# Designing an antibody against a DUF7662 protein

The target was a DUF7662 domain-containing protein from Eubacteriales, possibly one domain of the full protein. Its site was a helical patch of hydrophobic and polar residues bordered by charged loops.

Target sequence: MGMPKGDKYIGLTRFLEKSNEDKLTLSFAQIESLIGDSLPLSAKVHRAFWSNTKTHSVAYGWMNANYRTIDVDLGNELITFKKS

Starting antibody Fv: VH: EVQLVESGGGLVQPGGSLRLSCAASGFTFSSYSMSWVRQAPGKGLEWVSLILYVFNFTYYADSVKGRFTISRDNSKNTLYLQMNSLRAEDTAVYYCARAALLRSKWVMDVWGQGTLVTVSS VL: DIQMTQSPSSLSASVGDRVTITCQASQDIDSKLNWYQQKPGKAPKLLIYDASYLHTGVPSRFSGSGSGTDFTFTISSLQPEDIATYYCQQSYNFLWTFGQGTKVEIK

All structures and binding effects here were computed, not measured. Numbering is sequential along each chain; antibody residues are marked VH or VL, and unmarked residues are the target's.

At the start, CDR-H2 rested on the helices, with VH F55 and VH F57 against F15. CDR-H3 reached from S33 to the loop residue D37, while CDR-L3 met G6, D7, I10, G11 and L34.

Step 1. Compared with the starting design, the binder carrying VH F57Y, VH S104T and VL Y92F showed a large loss of predicted affinity. Originally, VH F57 lay against F15, K18 and S19, while VH S104 and VL Y92 hydrogen-bonded to the backbones of D37 and D7, respectively. The variant could not be placed reliably, leaving the cause open.

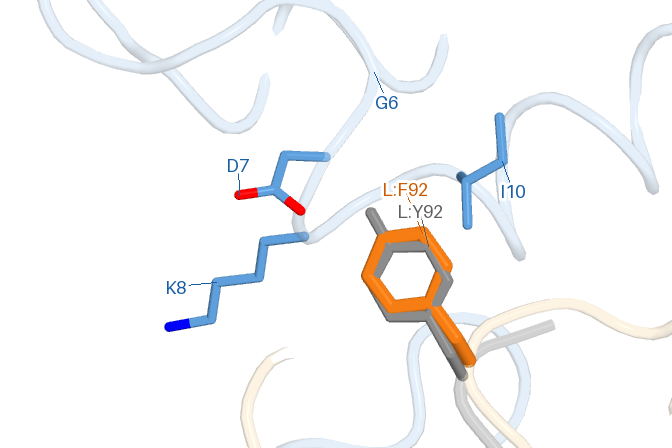
VL Y92F near G6, D7, K8 and I10, with the old side chain gray, the new one orange and target residues blue. Dashes in these pictures mark polar contacts in a single prediction; the text counts only contacts that most of the models share.

Step 2. Under VH Y53D and VH W106Y, the modelled interface became neither clearly stronger nor weaker. The aspartate gave up most of the packing on S33, while VH Y106 kept tryptophan's hydrogen bond to the S33 backbone and added contact with G36. A loss and a gain may have cancelled, and the starting design remained the running best.

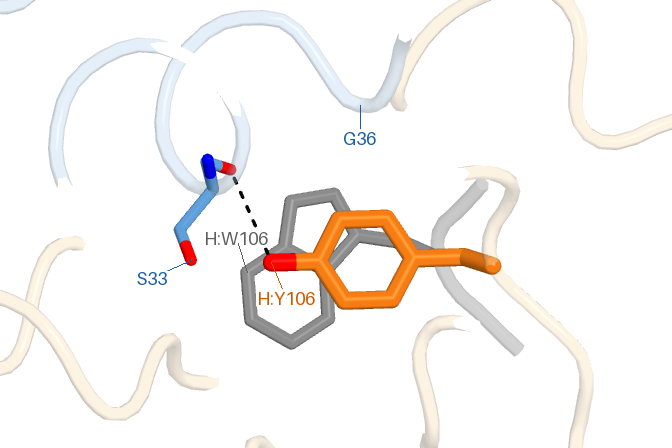
VH W106Y beside S33 and G36.

Step 3. The predicted affinity of the VH V54Y and VL D28W variant was far lower than that of the running best. VH V54 had nestled against F15 and Q30, and VL D28, in CDR-L1, against K5. The much larger rings may not have fitted, though no dependable pose emerged to show it.

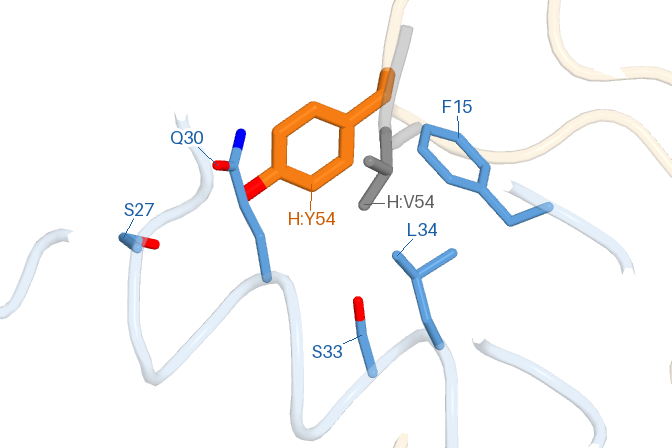
VH V54Y laid onto the earlier pose, near F15, Q30, S33 and L34.

Step 4. Against the running best, the binder carrying VH Y59W and VH S104D showed a loss of computed affinity. In CDR-H2, VH W59 gained packing on G11 and R14, but CDR-H3 lost its hydrogen bonds to the D37 and S33 backbones. Placing an acid near the acidic D37 may have unsettled that loop.

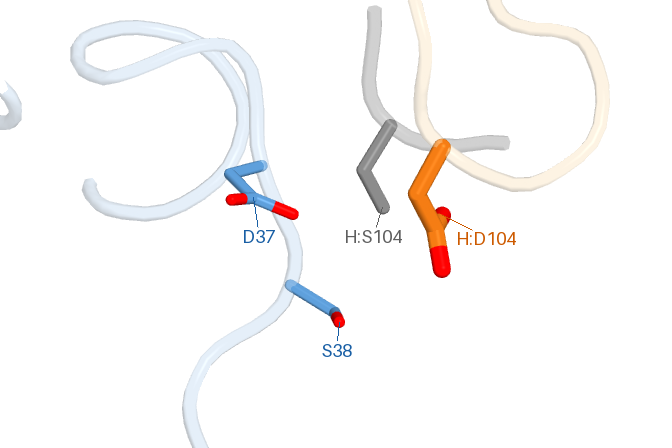
VH S104D beside D37 and S38.

Step 5. Under VH F57Y, VH Y59A and VL F94T, the interface was predicted to become much weaker. VH Y59 had only grazed the target, but VH F57 had covered F15, and VL F94 had covered G11 and L34. Poorer hydrophobic packing is a plausible cause, although the new arrangement was uncertain.

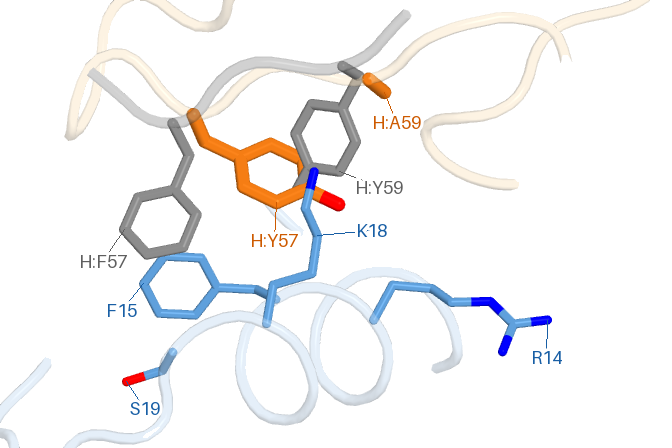
VH F57Y and VH Y59A near R14, F15, K18 and S19.

Step 6. The VH L101K, VL D28A and VL F94M variant had a higher predicted affinity than the running best. VH K101 replaced packing on S33 with a hydrogen bond, VL A28 let go of K5, and the flexible VL M94 settled on the hydrophobic L34 and I35. The whole pose shifted, bringing VH L52 onto L34, so no single substitution can take the credit. All three were carried forward.

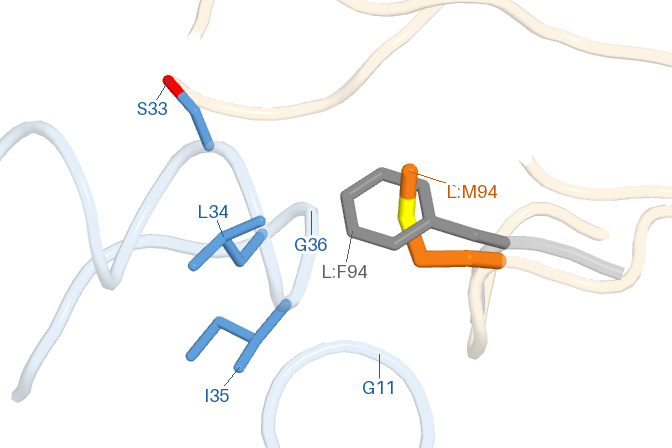
VL F94M near G11, L34 and I35, with the old binder laid onto the new pose.

Step 7. Relative to the new running best, the binder carrying VH F57Y and VL N93K showed a steep drop in predicted affinity. VH F57 had sat among R14, F15, K18 and L34, and VL N93 had hydrogen-bonded to the K5 backbone. With no trustworthy pose, a buried hydroxyl and repulsion between lysines are both only guesses.

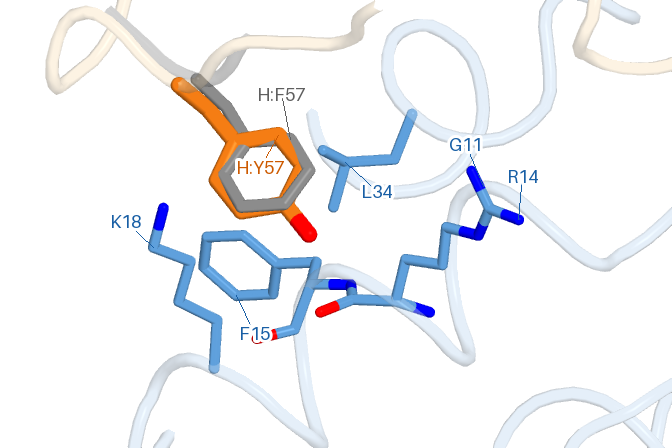
VH F57Y laid onto the earlier pose, among R14, F15, K18 and L34.

Step 8. With VH F57Y, VH K101R and VH K105R, the computed interface became far weaker. The lysines had supplied a hydrogen bond to S33 and a salt bridge to D37, and the variant's contacts could not be established. Since arginine preserves the charge, suspicion fell on VH F57Y, by now common to four large losses.

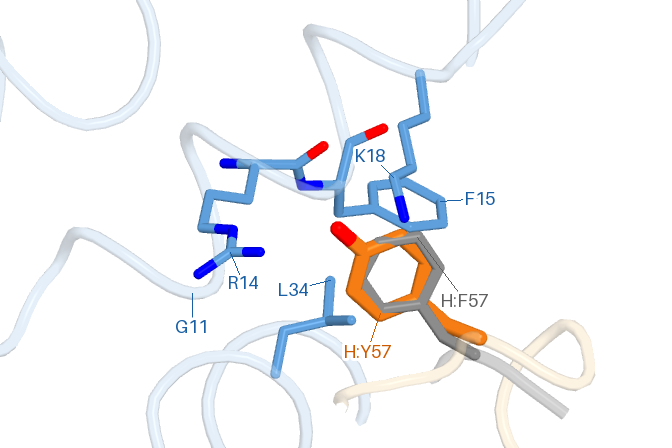
VH F57Y with G11, R14, F15, K18 and L34.

Step 9. The expected affinity of the VH L52E, VH S104A and VL Y92V variant was much lower than that of the running best. The original residues had touched L34, S38 and K8, respectively. A charged glutamate should suit the greasy L34 poorly, but the model was too uncertain to confirm this.

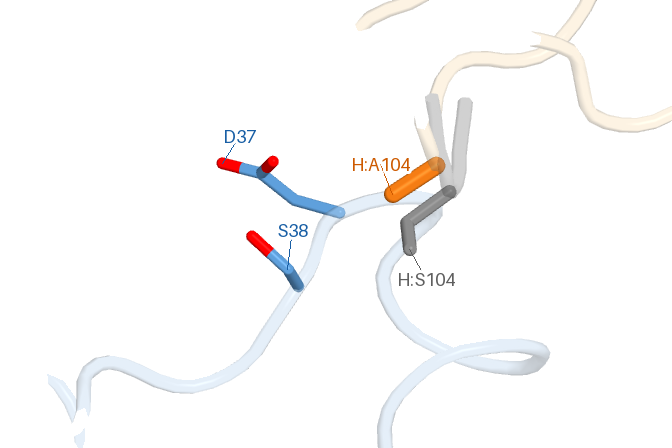
VH S104A laid onto the earlier pose, beside D37 and S38.

Step 10. In comparison to the running best, the binder carrying VH L52F and VH S104N showed a large loss of modelled affinity. Both substitutions added bulk, one against L34 and the other against S38. Crowding is a possible reason, though no reliable structure resulted.

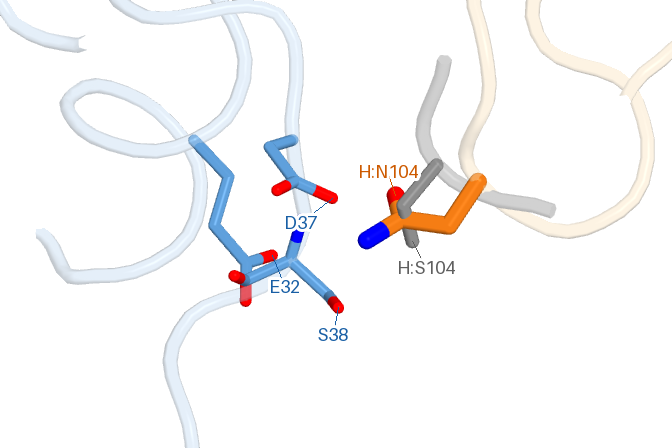
VH S104N laid onto the earlier pose, near E32, D37 and S38.

Step 11. Under VH F57G and VL Y92T, the interface was predicted to weaken sharply. Glycine removed the ring that had contacted R14, F15, K18 and L34, and threonine replaced the one lying on K8. Losing that much packing may explain why the antibody found no convincing position.

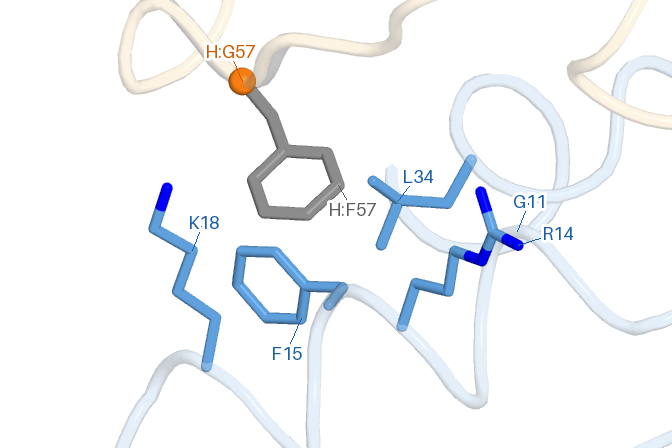
VH F57G laid onto the earlier pose, among R14, F15, K18 and L34.

Step 12. The computed affinity of the VH Y59M and VH S104G variant was higher than that of the running best. VH M59 kept contact with G11 and traded a hydrogen bond to the L34 backbone for packing on R14. VH G104 only skimmed G36 to S38, where serine had leaned on S38. Methionine may suit the aliphatic stem of R14, and glycine may have relaxed CDR-H3. Both were kept.

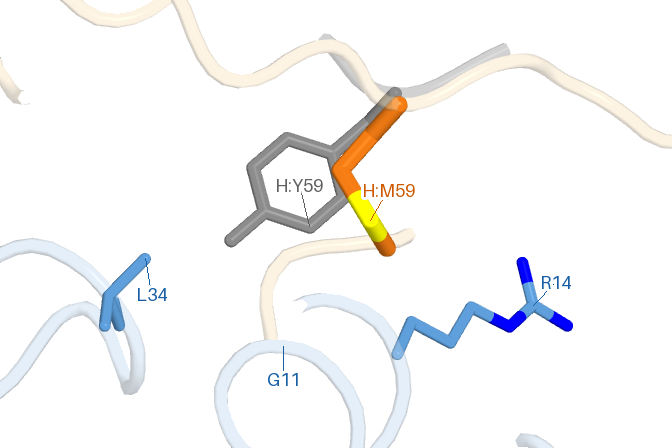
VH Y59M near G11, R14 and L34.

Step 13. Beside the updated running best, the binder carrying VH Y53F, VH F57L and VH K105R showed a heavy loss of predicted affinity. VH Y53 had hardly reached S33, so likelier causes were losing the ring against R14, F15 and L34, or altering the salt bridge to D37. The pose was too doubtful to separate them.

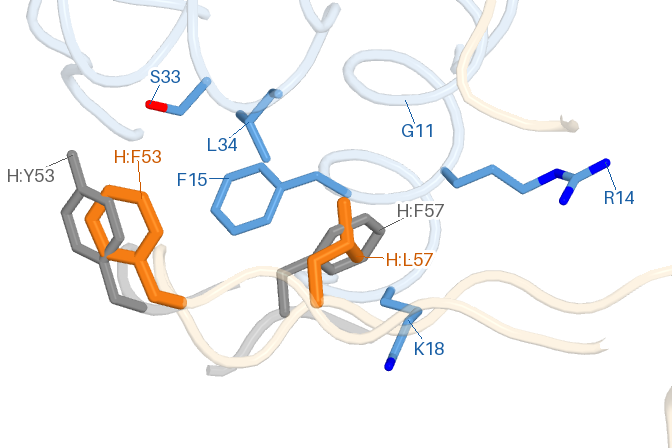
VH F57L and VH Y53F near R14, F15, S33 and L34.

Step 14. Under VH K101R and VH W106Y, the modelled interface became much stronger. VH R101 lay against the acidic E32, which lysine had only brushed. VH Y106 kept contact with G36 and restored a hydrogen bond to the S33 backbone lost in step 12, while VH G104 bonded backbone to backbone with D37. The smaller ring may have let CDR-H3 seat better. Both substitutions were carried forward, although each had appeared earlier, in other company, without a gain.

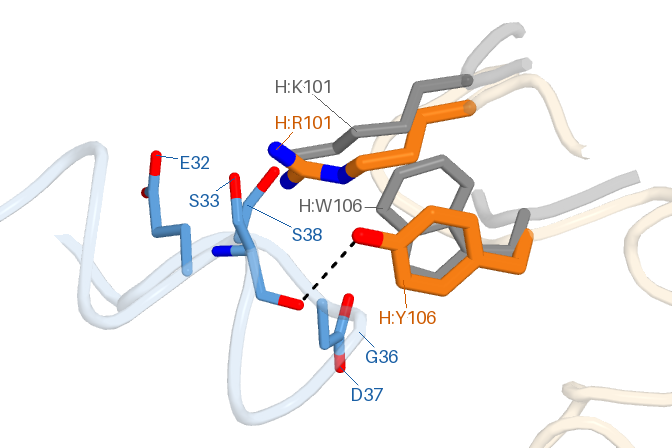
VH W106Y and VH K101R near E32, S33, G36 and D37.

Step 15. The predicted affinity of the VH R103G and VL Y92R variant was lower than that of the running best. VL R92 stayed on K8 and gained a salt bridge to D7, but VL M94 lost contact with G11. Glycine also removed a positive charge near D37, which may have mattered despite the slight contact VH R103 had made.

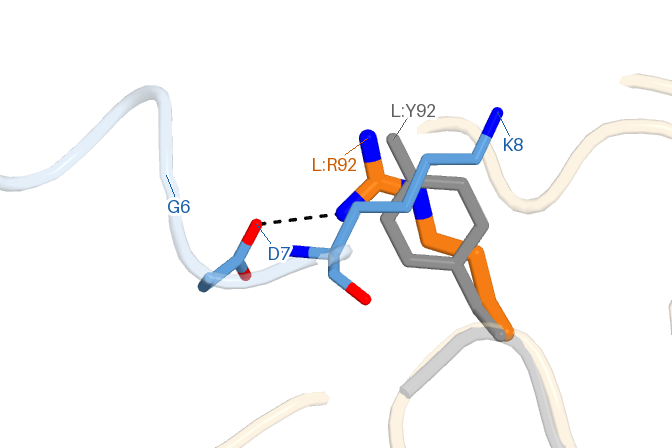
VL Y92R beside G6, D7 and K8.

Step 16. Compared with the running best, the binder carrying VH V54I and VL Y92D showed essentially no change in predicted affinity. VH I54 reached L34 as well as Q30 and S33, while VL D92 largely withdrew from K8 and VL N93 left I10. These effects may have balanced, and neither substitution was kept.

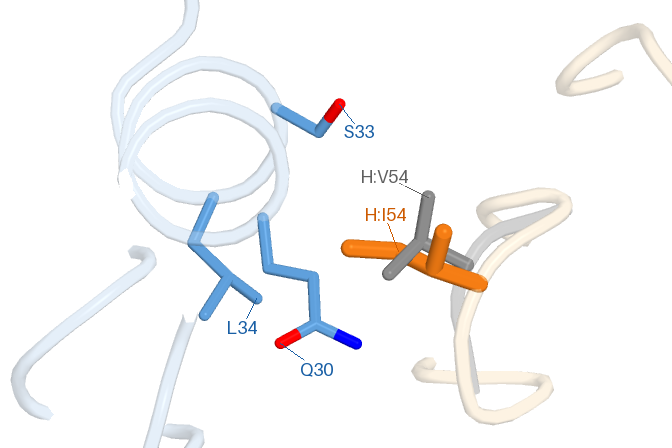
VH V54I beside Q30, S33 and L34.

The best design overall came from step 14 and was predicted to bind far better than the start. It carried VH Y59M, VH L101R, VH S104G, VH W106Y, VL D28A and VL F94M.

Final sequence: VH: EVQLVESGGGLVQPGGSLRLSCAASGFTFSSYSMSWVRQAPGKGLEWVSLILYVFNFTMYADSVKGRFTISRDNSKNTLYLQMNSLRAEDTAVYYCARAARLRGKYVMDVWGQGTLVTVSS VL: DIQMTQSPSSLSASVGDRVTITCQASQAIDSKLNWYQQKPGKAPKLLIYDASYLHTGVPSRFSGSGSGTDFTFTISSLQPEDIATYYCQQSYNMLWTFGQGTKVEIK

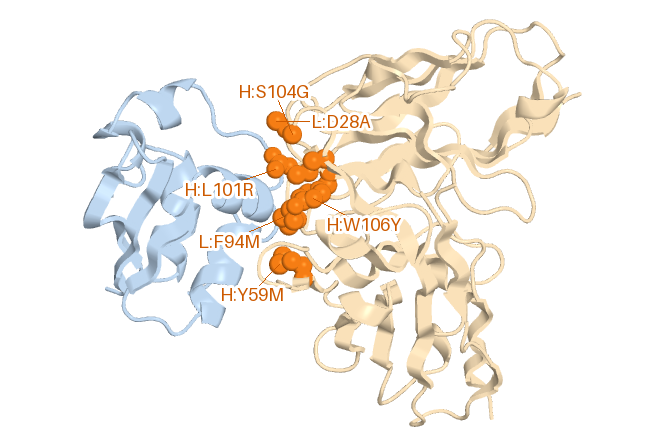
The final complex, with the target pale blue, the antibody pale orange and side chains that differ from the start as orange spheres.

On this target's helices, the predictions favored hydrophobic side chains: VH F55 and VH F57 around F15, VH L52 on L34, a compact VH V54 by Q30, and methionines at VH 59 and VL 94 against R14 and I35. From E32 to D37, they favored positive charge and backbone hydrogen bonds, with VH R101 on E32, VH K105 and VH G104 on D37, and VH Y106 on S33. At the edge, VH D62 and VL D30 paired with K5 and K8, though neither was varied.

The predictions argued against replacing VH F57, putting a charge or ring at VH 52 or a ring at VH 54, and enlarging VH 104. Because substitutions always came in groups, each of these preferences remains an inference.